# Tuning an antibody against a Lar family protein

The surface this antibody Fv covers is a patch of helices and loops, mixing aromatic, aliphatic and polar side chains, on a restriction alleviation protein of the Lar family. Every structure and binding effect here is computed, not measured.

Target sequence: MTDEKAIEKMVYDQQQGWPLCPRCGERMPDKLTHGALSRHAKGVYICEACGTDEALRDWAGNVKPLSDWVLVRVYNGDLRR

Starting antibody: VH: QVQLQESGPGLVKPSETLSLTCTVSGFSVSEYNWHWVRQAPGKGLEWLGVIKKNGNTEYNTPFTSRLTISVDTSKNQFSLKLSSVTAADTAVYYCARADRMTLAHWGQGTLVTVSS VL: EIVLTQSPDFQSVTPKEKVTITCRASQSVLGALHWYQQKPDQSPKLLIKHADELASGIPSRFSGSGSGTDFTLTINSLEAEDAATYYCQQFITTPWTFGQGTKLEIK

Modelled complex:
């Protein structure tokens, strides 16, 4: 699955009430907009902890690739636990 | 309050098409994702598929060639057609609405028997 | 397809006792697991959403826990009306799948 297709799926599922942070797999807030808007997956919300981690990694020049996001790994069948 | 009610023939002959309708009240059928789930007598629950708000469908793998889920917005209904049925398709069929990826609202179920 | 295996298949239990039902997934479903209760001749009823959150109107004697591949439904003080079949269900990916069910009976 391409990054673009994964992003489209994440956006659609969040509009349908997807409850898990796509980056870390932890619970999202009940209101999607109370999370953080991802800097690297356009239109995708992530939890506040992941939003902070994105900012710190951007500052440090160490961006987490989308392929390492928990839900993208699930889409690709890569997650073992 | 949302209410879902399945309707259709209770008896279908082998090789024919099973056709069911779920009538929705309280909410517009166009605003939600709608699921079909079945349960063979004495057996567990089996997810059949979903029609999404955007009109796209997803079907469980064994049913991809035989199953059609559709929406009729003018009647506020969604429906199931399962072609080429056998005795293995005998089950109680449930329609359900998803709320935030959760099947929180179910119809009462309707038994469909596939028999000569 | 993700297979969910419940344990036990059947249990006869005395009222007031603690009951534990497990659900094991063939691969990680993260926290994307629900529990349903189904009484004889009734539709399934949502009990627990997202592994550990009680659905609206569900008594506090029910609880859920787990993540990844191993999940547990607990009934801390069984009541007679809890006689039913219980199903876990994953929604991490389609097709959505259910466990085979656990039937509880009251002695």
């Amino acid at each position: 699955m391409t990054d673009e297709k994964a992003i489209e799926k994440m956006v659609y599922d969040q509009q349908q009430g997807w409850p898990l942070c796509p980056r870390c797999g932890e619970r999202m807030p009940d209101k999607l907009t109370h999370g953080a808007l991802s800097r690297h997956a356009k239109g995708v919300y992530i939890c506040e902890a992941c939003g902070t981690d994105e900012a710190l990694r951007d500052w440090a020049g160490n961006v987490k690739p989308l392929s390492d996001w928990v839900l993208v790994r699930v889409y690709n069948g890569d997650l073992r636990r | 309050q949302v209410q879902l009610q399945e309707s259709g023939p209770g008896l279908v002959k082998p090789s024919e098409t099973l056709s069911l309708t779920c009538t929705v009240s309280g909410f517009s059928v166009s605003e939600y994702n709608w699921h079909w789930v079945r349960q063979a007598p004495g057996k567990g629950l089996e997810w059949l598929g979903v029609i999404k708000k955007n009109g796209n469908t997803e079907y469980n793998t064994p049913f991809t060639s035989r199953l059609t889920i559709s929406v009729d917005t003018s009647k506020n209904q969604f429906s199931l057609k399962l072609s080429s049925v056998t005795a293995a398709d005998t089950a109680v069929y449930y329609c359900a609405r998803a709320d935030r990826m959760t099947l929180a609202h179910w119809g009462q179920g309707t038994l469909v028997t596939v028999s000569s | 397809e993700i297979v969910l295996t419940q344990s036990p298949d059947f249990q006869s239990v005395t009222p007031k006792e603690k009951v534990t039902i497990t659900c094991r997934a063939s691969q990680s479903v993260l926290g994307a697991l629900h529990w349903y209760q189904q009484k004889p001749d009734q539709s399934p009823k949502l009990l627990i959403k997202h592994a550990d959150e009680l659905a609206s109107g569900i008594p506090s004697r029910f609880s859920g826990s787990g993540s990844g591949t191993d999940f547990t439904l607990t009934i801390n003080s069984l009541e007679a009306e809890d006689a039913a079949t219980y199903y876990c269900q994953q929604f991490i990916t389609t097709p959505w799948t259910f466990g085979q069910g656990t039937k509880l009976e009251i002695k």

Antibody residues are marked heavy or light and numbered sequentially along each chain; unmarked residues are the target's. Each trial edits the baseline, the best design so far.

## 1. Heavy K53I + heavy N54D

In CDR-H2, heavy K53 grazes Y12 and Q16, and heavy N54 rests against Y12. What do isoleucine and aspartate do here?

Result: The modelled interaction is about the same, so the baseline stays. Heavy D54 adds a hydrogen bond to Y12, but light L30 loses L20, perhaps offsetting it.

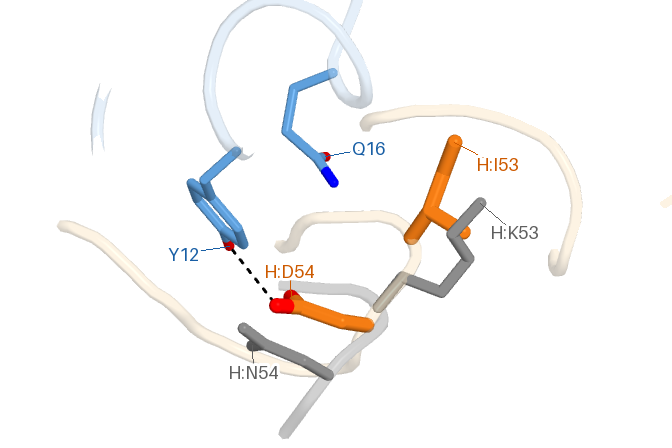
Heavy K53I + heavy N54D near Y12 and Q16, with old side chains gray, new ones orange and target residues blue. Only one of the repeated predictions is pictured each time, with dashes for its possible hydrogen bonds; some don't hold up in repeat predictions, and the text doesn't count them.

## 2. Heavy N33H + light T93I

Heavy N33 in CDR-H1 brushes Y12 and Q16, while light T93 in CDR-L3 has no steady contact. How do larger side chains fare?

Result: The modelled interaction gets weaker, and both edits are dropped. Heavy H33 lies against Q16 and light I93 just reaches V74, contacts that do not explain the loss.

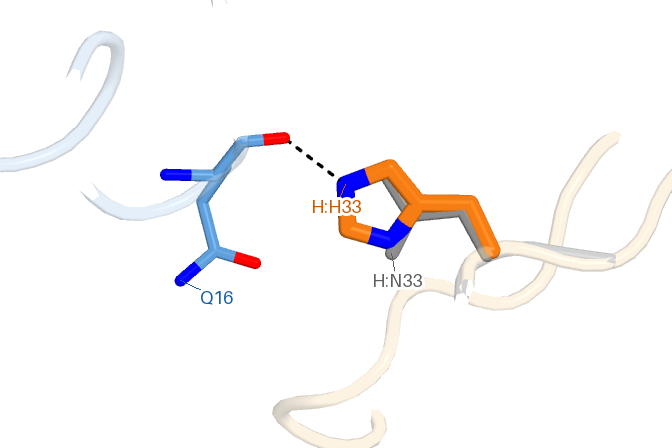
Heavy N33H beside Q16, with the old binder overlaid on the new pose.

## 3. Heavy K52N + light A32L

Heavy K52 in CDR-H2 leans on Y12, and light A32 in CDR-L1 skims L20. What happens when the first shrinks and the second grows?

Result: The modelled interaction gets stronger, and both edits enter the baseline. Heavy N52 hydrogen-bonds to Y12, and light L32 covers W18, P19 and L20, although light F91 loses W18. Either the bond or the nonpolar contact could be responsible.

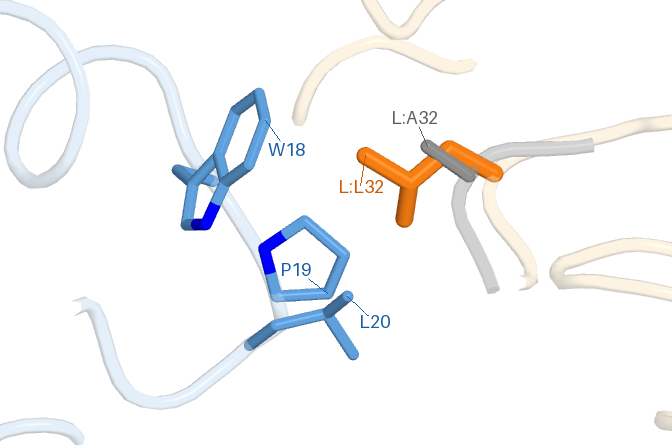
Light A32L with W18, P19 and L20.

## 4. Heavy N33D + light I92L

Heavy N33 now hydrogen-bonds to Q16, and light I92 in CDR-L3 sits against W18 and V74. Do an added charge and a shifted branch matter?

Result: Little changes in modelled strength, and the baseline stands. Heavy D33 and the heavy K53 backbone hydrogen-bond to Y12 while heavy N52 lets go, suggesting an even trade. Light L92 keeps both partners.

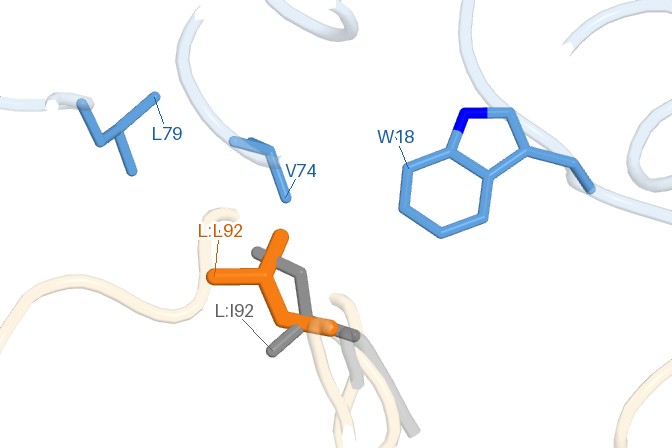
Light I92L among W18, V74 and L79.

## 5. Heavy A98L + light I92L

Heavy A98 in CDR-H3 makes no lasting contact, while light I92 meets W18 and V74. What does leucine do at both sites?

Result: The pair weakens the modelled interaction and is discarded. Heavy L98 only grazes Q16, light L92 trades W18 for L79, and light E53 loses its salt bridge to R27. Those losses may outweigh the new contacts.

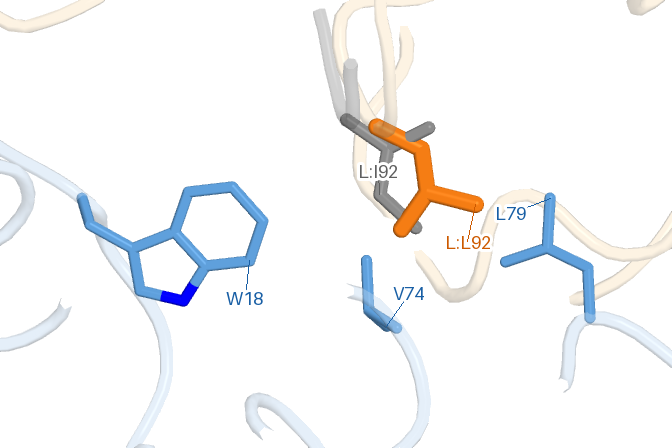
Light I92L with W18, V74 and L79.

## 6. Heavy N33D + light G31S

Heavy N33 bonds to Q16, and light G31 in CDR-L1 has no steady partner. How does aspartate fare alongside serine?

Result: The modelled interaction holds level, so neither edit is kept. The hydrogen bonds around Y12 rearrange as in trial 4, and light S31 brushes L20 and R27, probably too faintly to matter.

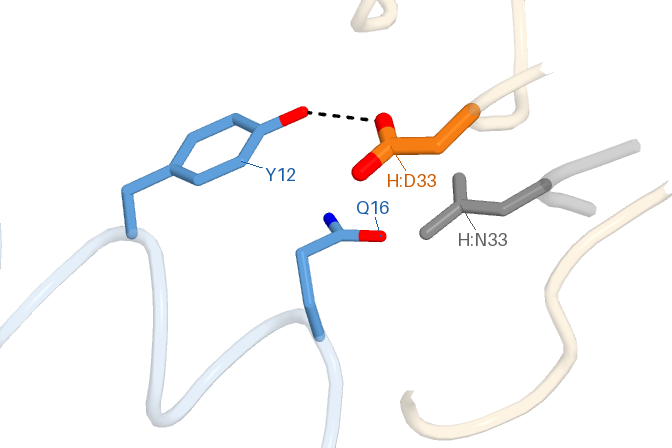
Heavy N33D beside Y12 and Q16.

## 7. Heavy R100N + heavy M101H

In CDR-H3, heavy R100 touches G17, and heavy M101 lies across Q16, G17 and W18. What follows from asparagine and histidine?

Result: The modelled interaction becomes far weaker, and the baseline stays. Heavy N100 touches Q16 and G17, heavy H101 keeps Q16 and W18, and heavy N52 loses its bond to Y12. A rigid polar ring may fit worse than flexible methionine, though losing arginine could also matter.

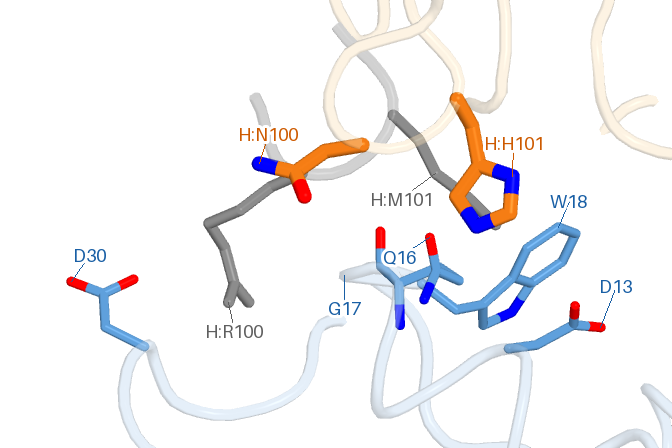
Heavy R100N + heavy M101H with D13, Q16, G17, W18 and D30.

## 8. Heavy R100K + light L32A

Heavy R100 meets G17, and light L32 spans W18, P19 and L20. What if the first keeps its charge and the second returns to alanine?

Result: A weaker modelled interaction rules the pair out. Heavy K100 still meets G17, but heavy M101 no longer does, and light A32 only skims L20. Thinner packing may contribute, but neither edit is tested alone.

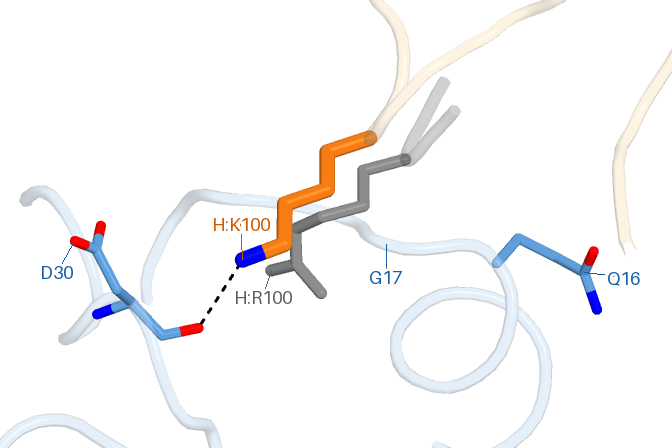
Heavy R100K near Q16, G17 and D30.

## 9. Heavy N33D + heavy A98L

Heavy N33 bonds to Q16, and heavy A98 lacks a steady contact. What do these two familiar edits do together?

Result: They strengthen the modelled interaction and join the baseline. Heavy D33 hydrogen-bonds to both Y12 and Q16, and the heavy K53 backbone replaces heavy N52 in bonding to Y12. Heavy L98 hardly reaches Q16, but may help position the aspartate, which bonds only to Y12 in trials 4 and 6.

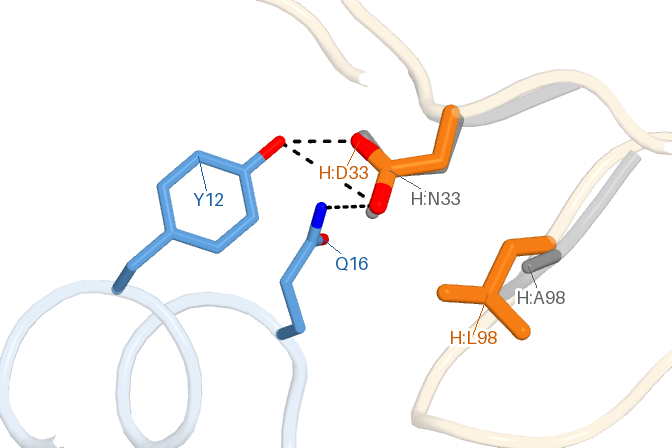
Heavy N33D + heavy A98L near Y12 and Q16, with the old binder overlaid on the new pose.

## 10. Light I92L + light T93I

Light I92 now contacts V74 and L79, while light T93 has no regular partner. How does a more hydrophobic CDR-L3 fare?

Result: Modelled strength is essentially unchanged, and the baseline remains. Light L92 exchanges L79 for W18, and light I93 grazes V74, apparently adding little.

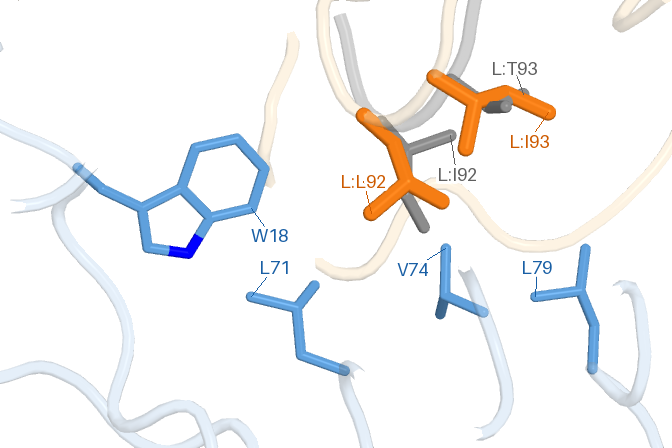
Light I92L + light T93I with W18, L71, V74 and L79.

## 11. Heavy D33I + light D52M

Heavy D33 bonds to Y12 and Q16, and light D52 in CDR-L2 forms a salt bridge with R27. What happens when both turn nonpolar?

Result: The modelled interaction is far weaker, and the edits are dropped. The antibody cannot be placed reliably, so its new contacts are unknown. Neither side chain can reproduce aspartate's polar bonds, a likely cause.

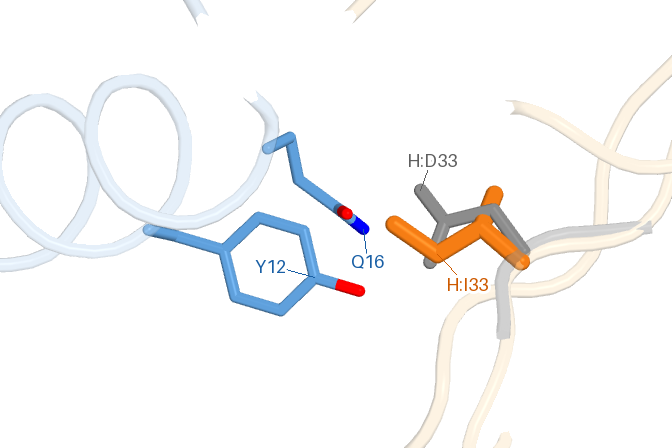
Heavy D33I near Y12 and Q16, with the variant overlaid on the earlier pose.

## 12. Heavy N52G + light Q27R

Heavy N52 rests on Y12, and light Q27 in CDR-L1 on L79. What do glycine and arginine change?

Result: The modelled interaction stays about level, and neither edit advances. Heavy G52 scarcely touches Y12, but heavy N54 now does, possibly compensating. Light R27 lies against the target's R81.

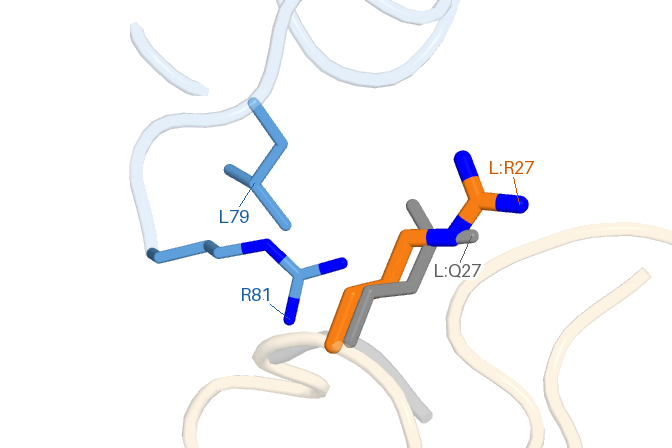
Light Q27R beside L79 and R81.

## 13. Heavy D33P + light I92L

Heavy D33 bonds to Y12 and Q16, and light I92 touches V74 and L79. How do proline and leucine compare?

Result: A far weaker modelled interaction leaves the baseline in place. Heavy P33 only brushes Y12 and Q16, heavy K53 loses Y12, and light L92 keeps just V74. Proline, whose side chain cannot hydrogen-bond, is the likelier cause, since the leucine is tolerated in trial 10.

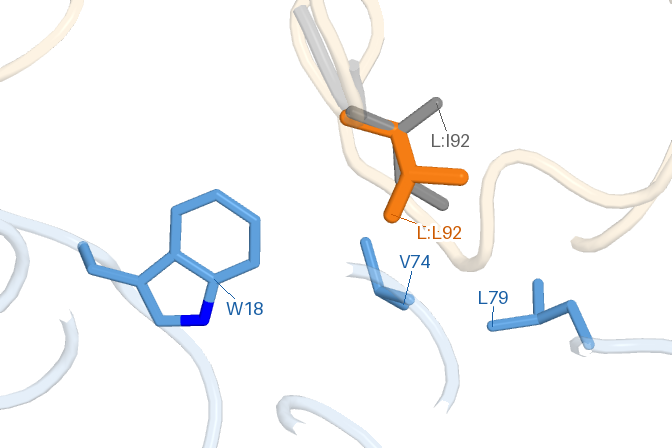
Light I92L near W18, V74 and L79.

## 14. Light Q27R + light F91Y

Light Q27 touches L79, and light F91 in CDR-L3 sits on P19. What do an added charge and a hydroxyl bring?

Result: No clear shift in modelled strength appears, so the baseline holds. Light Y91 keeps P19, suggesting either ring serves, while light R27 sits near the like-charged R80 of the target.

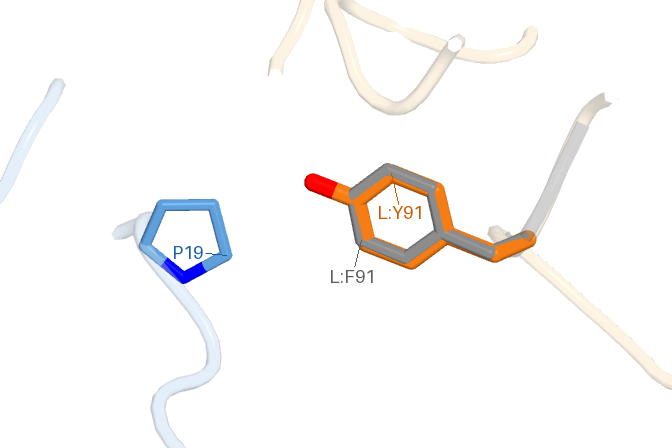
Light F91Y beside P19.

## 15. Light L32A + light I92L

Light L32 covers W18, P19 and L20, and light I92 meets V74 and L79. What comes of trimming one and reshaping the other?

Result: The modelled interaction gets stronger, and both edits are kept. Light A32 only skims L20, but light F91 and light L92 both gain W18. Alanine may leave CDR-L3 room to settle there. Both edits also appear in weaker designs, so the benefit seems to depend on context.

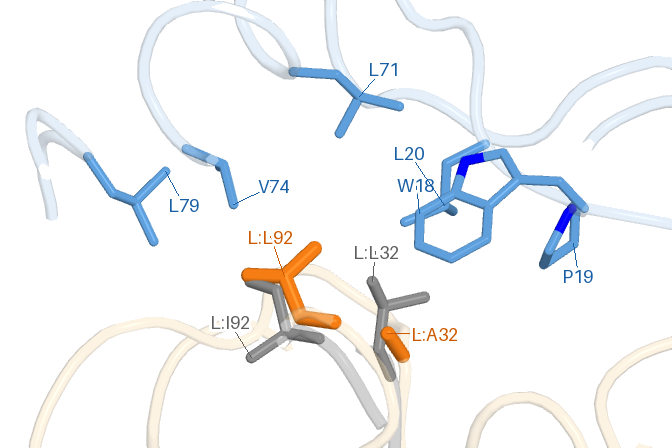
Light L32A + light I92L with W18, P19, L20, L71, V74 and L79.

## The resulting design

The best design comes from trial 15 and carries heavy N33D + heavy K52N + heavy A98L + light I92L, with light A32 restored. Its modelled interaction is far stronger than the starting antibody's, and its interface is predicted with confidence.

Final antibody: VH: QVQLQESGPGLVKPSETLSLTCTVSGFSVSEYDWHWVRQAPGKGLEWLGVINKNGNTEYNTPFTSRLTISVDTSKNQFSLKLSSVTAADTAVYYCARLDRMTLAHWGQGTLVTVSS VL: EIVLTQSPDFQSVTPKEKVTITCRASQSVLGALHWYQQKPDQSPKLLIKHADELASGIPSRFSGSGSGTDFTLTINSLEAEDAATYYCQQFLTTPWTFGQGTKLEIK

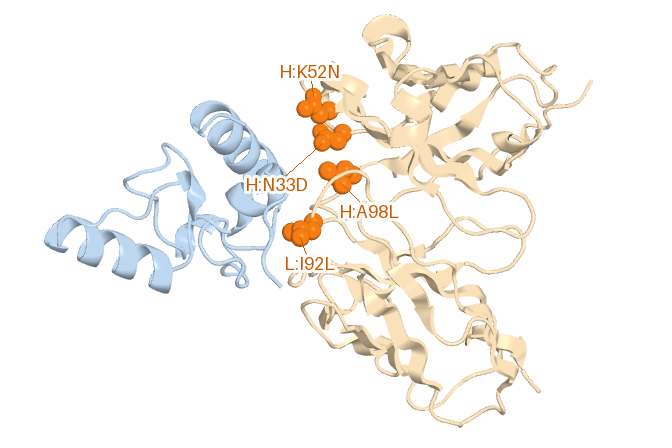
The final complex, with the target pale blue, the antibody pale orange and side chains that differ from the start as orange spheres.

## What this target wants

The predictions favor polar partners for Y12, Q16 and R27. Aspartate at heavy 33, paired with leucine at heavy 98, bonds to Y12 and Q16, and the heavy K53 backbone also bonds to Y12. Aspartate at light 52 complements the charge of R27.

Around W18 they favor nonpolar side chains: methionine at heavy 101, an aromatic ring at light 91 that also meets P19, and leucine at light 92 that also meets V74, paired with alanine at light 32.

They disfavor isoleucine or proline at heavy 33, less severely histidine there, and replacing heavy R100 and heavy M101 with asparagine and histidine, though each warning rests on paired edits. Avoid judging an edit by added contact alone, because its predicted value can change with the residues around it.